A nanobody against a nuclear transport factor 2 family protein

The starting design is a 113-residue nanobody that sits against two loops and a helix of its target, a nuclear transport factor 2 family protein from Actinomycetes. Nothing here is measured: every structure and outcome is a computed prediction.

Target sequence: MGDPMDYDGYIKTYNQGDDAATAQQYYTRDITITMPLGTLNGRDEVVGFLSRGHAGIPEELKPRMVLQSEEHILAELDIVLRAERGVPDHFLTPLVAGQEVTVRFFASYDLRSDRIAAFRLAWWPPAPPT

Starting design: QVQLVESGGGLVQPGRSLRLSCAASGYTGNFLIMAWYRQAPGKQRELVASIFATGKAYYADSVKGRFTISRDNGKNTVYLQMNSLKPEDTAVYYCNVKYFDYWGQGTQVTVSS

Folding the sequences together gives this model.
Amino acid sequence: MGDPMDYDGYIKTYNQGDDAATAQQYYTRDITITMPLGTLNGRDEVVGFLSRGHAGIPEELKPRMVLQSEEHILAELDIVLRAERGVPDHFLTPLVAGQEVTVRFFASYDLRSDRIAAFRLAWWPPAPPT
Amino acid sequence: QVQLVESGGGLVQPGRSLRLSCAASGYTGNFLIMAWYRQAPGKQRELVASIFATGKAYYADSVKGRFTISRDNGKNTVYLQMNSLKPEDTAVYYCNVKYFDYWGQGTQVTVSS
Repeated sequence: MGDPMDYDGYIKTYNQGDDAATAQQYYTRDITITMPLGTLNGRDEVVGFLSRGHAGIPEELKPRMVLQSEEHILAELDIVLRAERGVPDHFLTPLVAGQEVTVRFFASYDLRSDRIAAFRLAWWPPAPPT
Repeated sequence: QVQLVESGGGLVQPGRSLRLSCAASGYTGNFLIMAWYRQAPGKQRELVASIFATGKAYYADSVKGRFTISRDNGKNTVYLQMNSLKPEDTAVYYCNVKYFDYWGQGTQVTVSS
């Protein structure tokens, strides 16, 4: 009997901040992530992206609504960023050192066994004003 | 495979100008954020300027007012117009797709009498 994907455990592990450990436990090796920034292919690209994005900007996922089946998860989350450094060109929103911001994410996950094999992300607001 | 090729560096006198170019190949969409970084000997690599696909640009304080970043989305090319160059601008300049590990080989800019 294979266990279903443990989304609560994934969120807890993610929020501990060790992106490599999260990826090893919850992502397939061939994971894909699609988002407005582009597409990441494979666990190594994903870990690299997350590690660079989290450096000096601790992130906390707070699920608001999660619907799960055997092969899919749909989730609406708040993502809290607690910037320790300024990033005026952050891809989600401009950040000032010491700032806390909340961004709404919508995620659609494809599962393979007990792991995330792909997910598609969108966030709101969708882009900084010009 | 995504490849970034920088060009336009060189040796110039203080007060002169250079225009750097970076062409991206191996990707058919538009990258959301493209950036120029620089690294002087013995220093950490630092962000010089970045630009969103929308054209919104950001600059390091040390170059604001002197440098202009721009991009041509149709060519996946980013530019850095560097005016009023100073000796402290001497560095290897790198093109980067921000948040991805895609870097060019770098182009040397030397500002010296």

Numbering is sequential along each chain and follows no antibody scheme. In the binder's CDR1, Leu32 rests on target Leu37 and Ile33 on target Phe91. In CDR2, Ser50 hydrogen-bonds to target Asp89, with Phe52 and Tyr58 alongside. In CDR3, Lys98 forms a salt bridge with that aspartate, while Tyr99 and Phe100 cover hydrophobic surface.

1. Q: The binder's Tyr99 lies against target Phe49 and Phe91. Does lysine in place of Tyr99 make the association less stable?
A: Yes, the predicted association is less stable, so tyrosine stays. No reliable binding position emerges, probably because a flexible, charged chain replaces a ring suited to its aromatic neighbours.

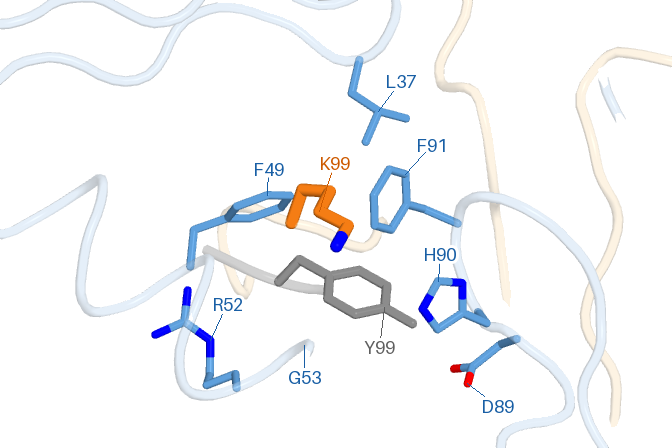
Lysine (orange) in place of Tyr99 (gray), with target residues including Phe49 and Phe91 in blue. Throughout, dashed lines are the polar contacts of just the one model drawn; the text counts only contacts that most of the models share.

2. Q: The binder's Tyr58 rests on target Pro88 and Asp89. Would you expect isoleucine in place of Tyr58 to destabilise the complex?
A: No, the complex is predicted to be stabilised, and the swap is kept. Isoleucine touches the same residues, so the contacts do not explain the gain.

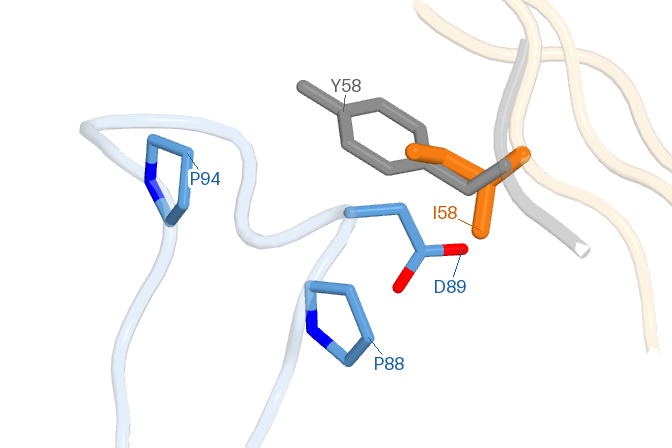
Isoleucine in place of Tyr58, with target Pro88, Asp89 and Pro94.

3. Q: This step puts histidine in place of Ser50, tryptophan in place of Tyr99 and leucine in place of Asp101. The serine bonds to target Asp89, the tyrosine meets target Phe49 and Phe91, and the aspartate grazes target Arg52. How does the variant stack up against the best design so far?
A: Far behind on predicted binding, and it is dropped. It finds no dependable position. Larger side chains may crowd the target's Asp89 loop, but no single swap can be blamed.

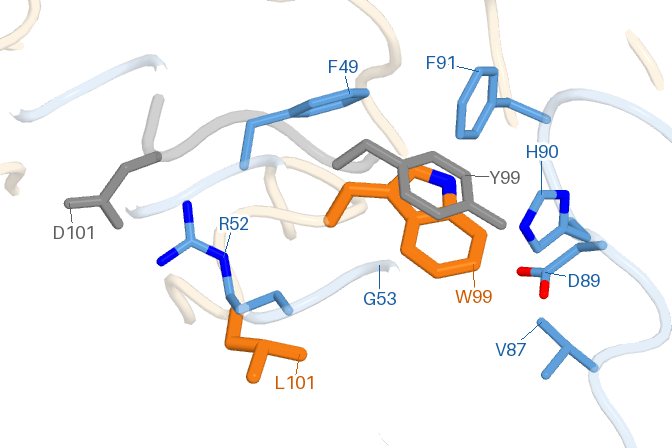
Tryptophan in place of Tyr99 and leucine in place of Asp101, with target Phe49, Arg52 and Phe91.

4. Q: The binder takes arginine in place of both Tyr27 and Lys56, and leucine in place of Phe100. The tyrosine skims target Gly38 and Thr39, the lysine skims target Pro94, and the phenylalanine covers target Leu37, Gly38 and Leu40. Does the variant gain or lose affinity?
A: It gains predicted affinity, and all three swaps are kept. The binder shifts: Arg27 hydrogen-bonds to target Thr39, lies along target Asn41 and forms a salt bridge with target Glu45. Leu100 meets target Leu40, Glu45 and Phe49, while Arg56 makes only glancing contact. The binder's Thr28 and Asn30 add hydrogen bonds, though Leu32 leaves target Leu37 and Tyr99 leaves target Phe91. The new polar network along the target's strand plausibly outweighs those losses.

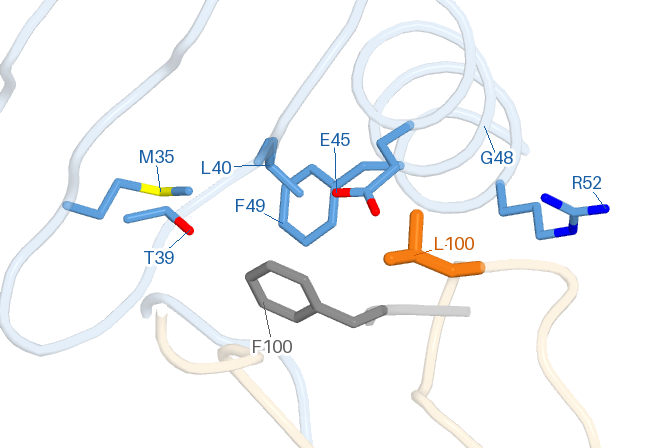
Leucine in place of Phe100, with target Leu40, Glu45 and Phe49.

5. Q: The binder's Tyr99 now contacts target Phe49, Arg52 and Gly53, and its backbone bonds to that arginine. With histidine in place of Tyr99, would the complex be more or less stable?
A: Less stable, as modelled, so tyrosine stays. Histidine retains only target Phe49. The binder's Leu32 regains target Leu37, but Asn30 loses its bond to that residue. The smaller, more polar ring probably covers the helix less well.

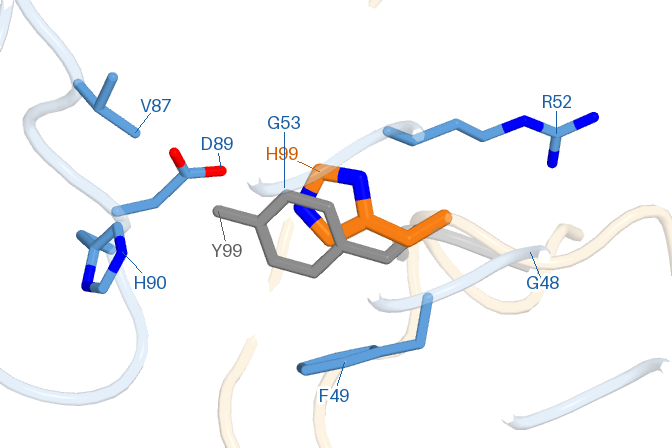
Histidine in place of Tyr99, with target Phe49, Arg52 and Gly53.

6. Q: The binder's Arg27 engages target Thr39, Asn41 and Glu45. Is tyrosine in place of Arg27 a gain or a loss for binding?
A: A large predicted loss, with no trustworthy placement, so arginine stays. This reversal isolates one swap from step 4 and suggests that the shifted binder depends on arginine's charge and hydrogen bonds.

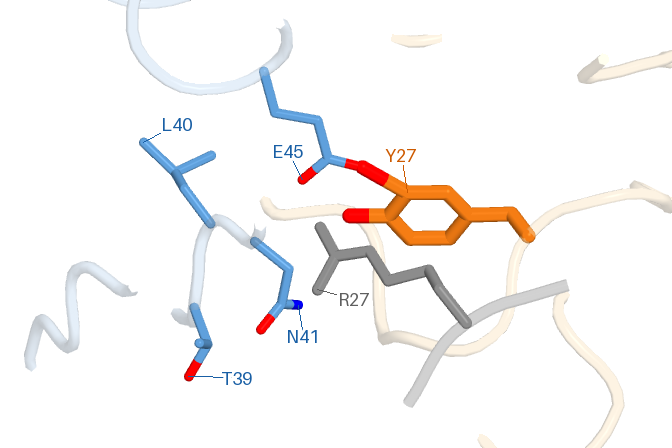
Tyrosine in place of Arg27, with target Thr39, Asn41 and Glu45.

7. Q: The binder's Gly29 only brushes target Thr39. Does glutamine in place of Gly29 make the association less stable?
A: Yes, far less stable in the prediction, and glycine stays. The variant has no clear position. Glycine may allow a backbone shape or close approach that its neighbours need for bonding.

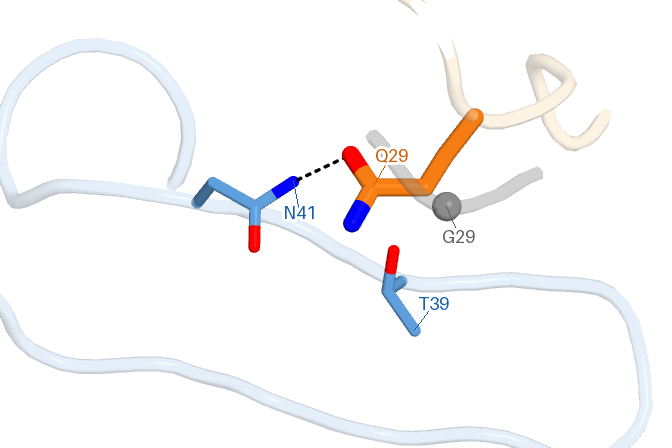
Glutamine in place of Gly29, with target Thr39 and Asn41.

8. Q: The binder's Ile33 touches target Phe91, Ala53 touches target Leu37, and Lys98 pairs with target Asp89. Would you expect glycine in place of Ile33, serine in place of Ala53 and arginine in place of Lys98 to destabilise the complex?
A: No, it is predicted to be stabilised, and all three carry forward. Gly33 makes no lasting contact, Ser53 hydrogen-bonds to the backbone of target Leu37, and Arg98 keeps the salt bridge. The binder's Leu32 gains target Leu37 and Leu40, and Arg56 bonds to the backbone of target His90, while Asn30 and Tyr99 each give up a hydrogen bond. The loops may fit better overall, but the credit cannot be divided.

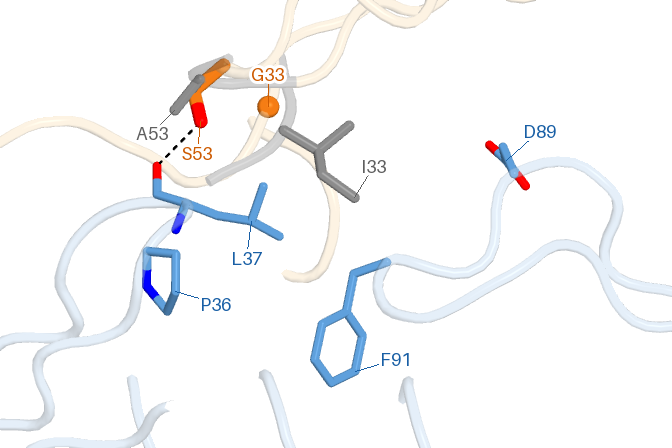
Serine in place of Ala53 and glycine in place of Ile33, with target Leu37 and Phe91.

9. Q: The binder's Arg27 holds target Thr39, Asn41 and Glu45, Arg56 bonds to target His90, and Asp101 grazes target Arg52. How does a variant with glutamine in place of both arginines and tyrosine in place of Asp101 compare with the best design so far?
A: Far behind on predicted binding, and it is discarded. No convincing placement appears. Losing the salt bridge to target Glu45 is a likely contributor, given step 6.

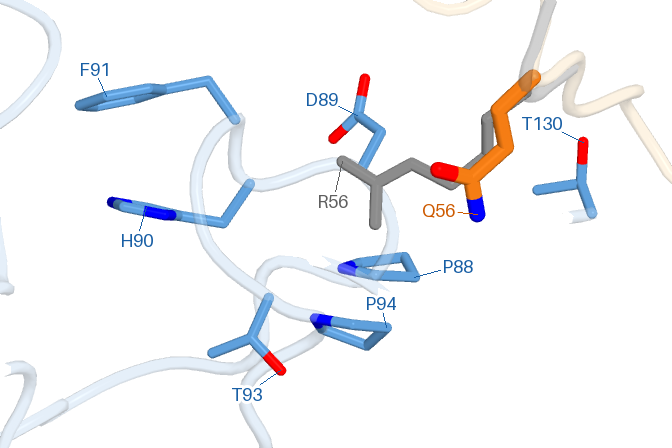
Glutamine in place of Arg56, overlaid on the earlier design's pose, with target Pro88, His90 and Phe91.

10. Q: The binder's Ile58 sits against target Pro88 and Asp89. With tyrosine in place of Ile58, would the complex be more or less stable?
A: More stable, as computed, so tyrosine returns. It touches the same residues, while the binder's Arg56 gains a bond to the backbone of target Phe91. Since step 2 favors the opposite swap, the preference here seems to depend on the surrounding residues and pose.

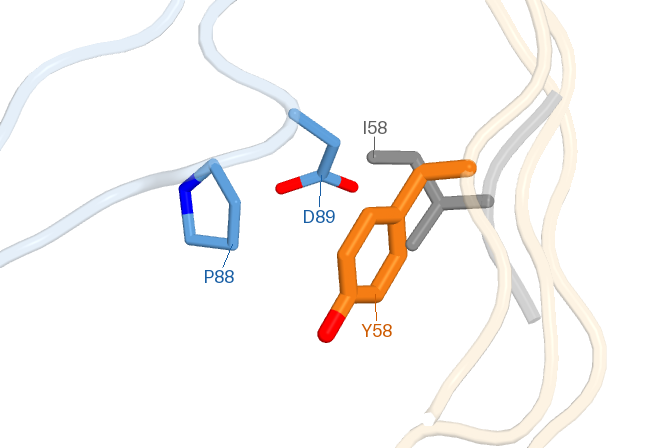
Tyrosine in place of Ile58, with target Pro88 and Asp89.

11. Q: The binder's Asn30 bonds backbone to backbone with target Thr39. Does serine in place of Asn30 gain or lose affinity?
A: Neither; predicted affinity is about unchanged, and asparagine stays. Serine makes the same bond, presumably because it involves no side-chain atoms.

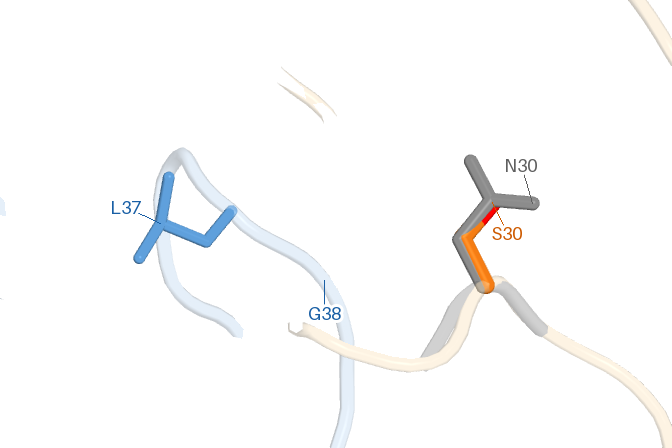
Serine in place of Asn30, with target Leu37 and Gly38.

12. Q: The binder's Phe31 brushes target Leu37, Arg98 pairs with target Asp89, and Leu100 nestles against target Leu40, Glu45 and Phe49. Are asparagine in place of Phe31, threonine in place of Arg98 and tyrosine in place of Leu100 together a gain or a loss?
A: A large predicted loss for binding, and none is kept. The binder's position becomes uncertain. Tyrosine may be too bulky for leucine's niche, though the other swaps could contribute.

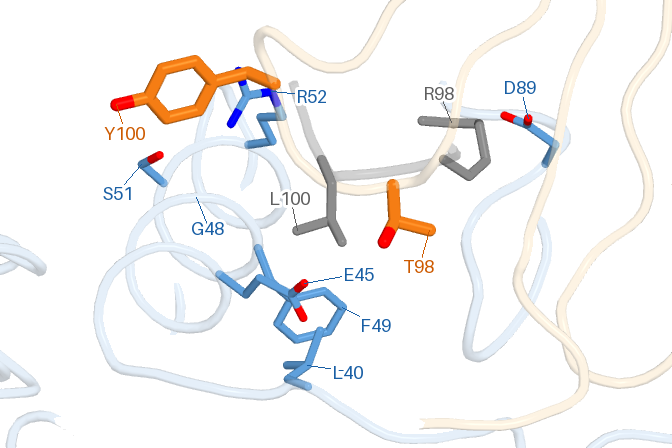
Tyrosine in place of Leu100 and threonine in place of Arg98, overlaid on the earlier design's pose, with target Leu40, Phe49 and Asp89.

13. Q: The binder's Arg27 engages target Thr39, Asn41 and Glu45, while Asn30 and Ser53 bond to the target backbone at Thr39 and Leu37 respectively. Do tyrosine in place of Arg27, serine in place of Asn30 and threonine in place of Ser53 make the association less stable?
A: Yes, the modelled association is far less stable, and the swaps are dropped. Ser30 and Thr53 preserve the earlier contacts, but Tyr27 keeps only the bond to the backbone of target Thr39. This again points to the missing arginine.

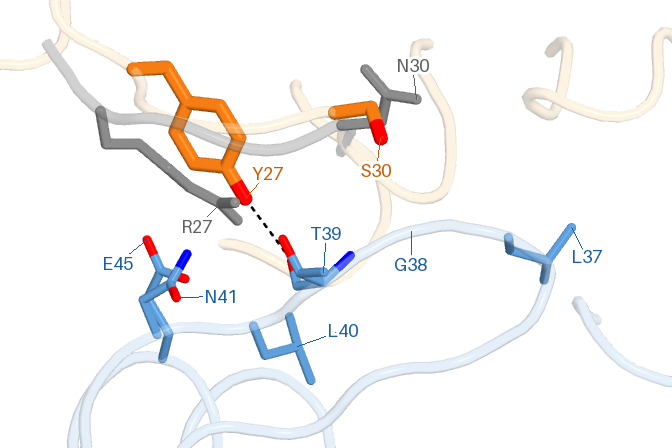
Tyrosine in place of Arg27 and serine in place of Asn30, with target Thr39, Asn41 and Glu45.

14. Q: The binder's Thr28 bonds through its backbone to target Asn41, Leu32 spans target Met35, Leu37 through Leu40, and Phe49, and Leu100 meets target Leu40, Glu45 and Phe49. Would you expect histidine in place of Thr28 and arginine in place of both leucines to destabilise the complex?
A: Yes, it is predicted to be greatly destabilised, and the variant is set aside. No settled arrangement emerges, probably because burying charges on a largely hydrophobic patch is costly.

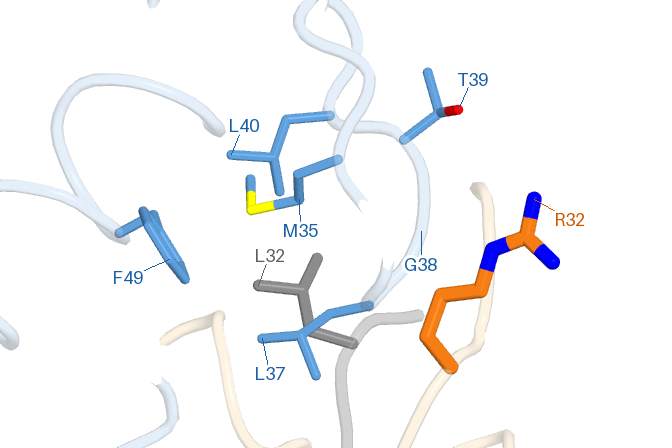
Arginine in place of Leu32, with target Met35, Leu37, Leu40 and Phe49.

15. Q: The binder's Arg98 forms a salt bridge with target Asp89. How does serine in place of Arg98 stack up against the best design so far?
A: Roughly level on predicted binding, and arginine stays. Serine has no persistent contact, so the bridge seems to add little, perhaps because its attraction is offset by the cost of shedding water.

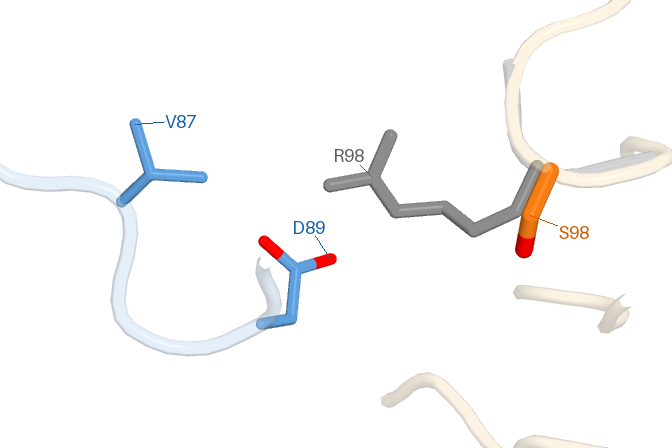
Serine in place of Arg98, with target Val87 and Asp89.

16. Q: The binder's Arg27 holds target Thr39, Asn41 and Glu45, Phe31 skims target Leu37, and Phe52 lies on target Asp89, His90 and Phe91. With asparagine in place of Arg27, isoleucine in place of Phe31 and glutamate in place of Phe52, would the complex be more or less stable?
A: Far less stable, as predicted, and none is kept. Asn27 merely grazes target Glu45, Ile31 loses touch, and Glu52 contacts target Leu37 instead. The binder's Arg98 and Leu100 gain hydrogen bonds, but Thr28 and Asn30 lose theirs and Leu32 leaves target Met35. The hold on both strand and loop probably suffers.

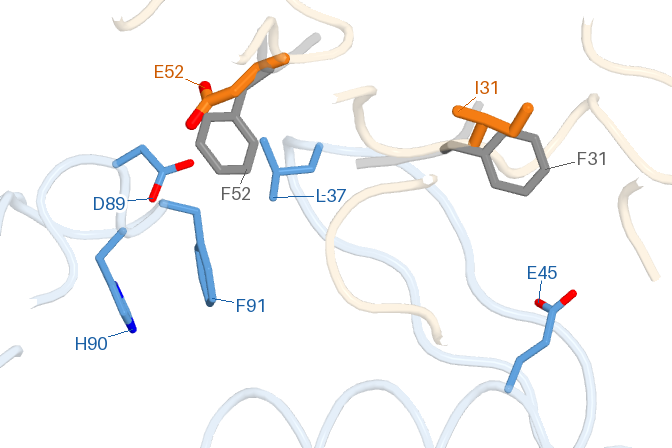
Glutamate in place of Phe52 and isoleucine in place of Phe31, with target Leu37, Asp89 and Phe91.

17. Q: The binder's Thr54 leans on target Leu37. Does aspartate in place of Thr54 gain or lose affinity?
A: It gains predicted affinity and is kept. Aspartate still touches target Leu37, and the binder's Leu32 loses target Leu40, so the contacts offer no explanation.

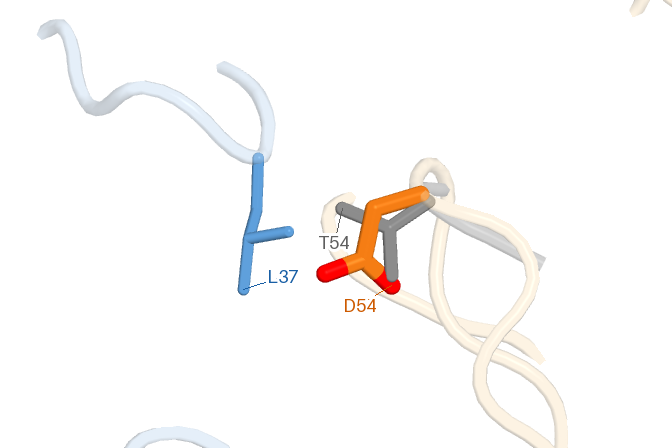
Aspartate in place of Thr54, with target Leu37.

18. Q: The binder's Asn30 bonds to target Thr39, Arg56 and Tyr99 bond to the backbone of target Phe91, and the tyrosine also covers target Phe49, Arg52, Gly53 and Phe91. Are glutamine in place of Asn30, aspartate in place of Arg56 and isoleucine in place of Tyr99 a gain or a loss?
A: A large predicted loss for binding, and they are dropped. The binder sits differently: Gln30 meets target Thr39 and Asn41, Asp56 has no regular partner, and Ile99 moves onto target Leu37 through Leu40 and Phe49, its backbone bonding to target Arg52. These contacts apparently cannot replace those lost around target Phe91.

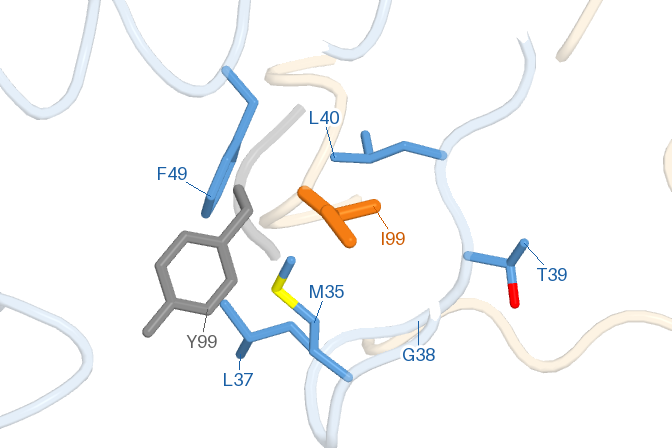
Isoleucine in place of Tyr99, with the old binder overlaid on the new pose, beside target Leu37, Leu40 and Phe49.

The best design overall comes from step 17 and is predicted to bind far better than the start, with a confidently modelled interface. Its changes are Arg27, Gly33, Ser53, Asp54, Arg56, Arg98 and Leu100.

Final design: QVQLVESGGGLVQPGRSLRLSCAASGRTGNFLGMAWYRQAPGKQRELVASIFSDGRAYYADSVKGRFTISRDNGKNTVYLQMNSLKPEDTAVYYCNVRYLDYWGQGTQVTVSS

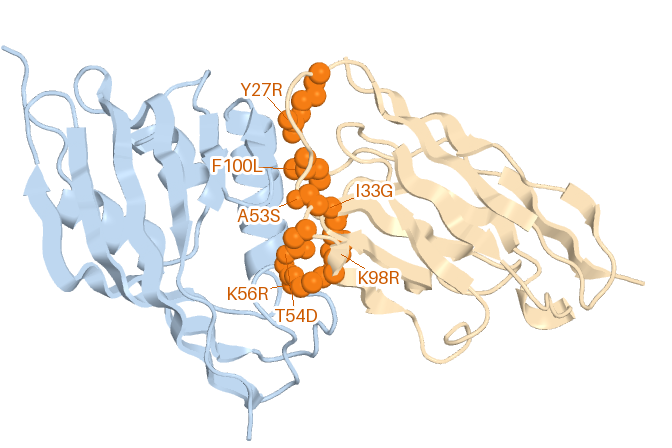
The final complex, with the target pale blue, the binder pale orange and side chains that differ from the start as orange spheres.

The predictions favor a binder that lays CDR1 along the target's Thr39 to Asn41 strand, with Arg27 reaching target Glu45, backbone bonds from binder positions 28 and 30, and glycine between them. They favor leucines at binder positions 32 and 100 for the hydrophobic patch around target Leu37, Leu40 and Phe49, and Tyr99 spanning the target's helix and Phe91. The binder's Ser50, Phe52, Arg56 and Tyr58 meet the target's Pro88 to Phe91 loop with rings and hydrogen bonds, while Ser53 and Asp54 meet target Leu37.

Serine is tolerated at binder position 30 or 98, and the preference at 58 depends on context. The predictions argue against replacing the binder's Arg27, enlarging Gly29 or trading Tyr99 for lysine or histidine. Less certainly, since those swaps come in groups, they also disfavor charges in place of its Leu32, Phe52 or Leu100.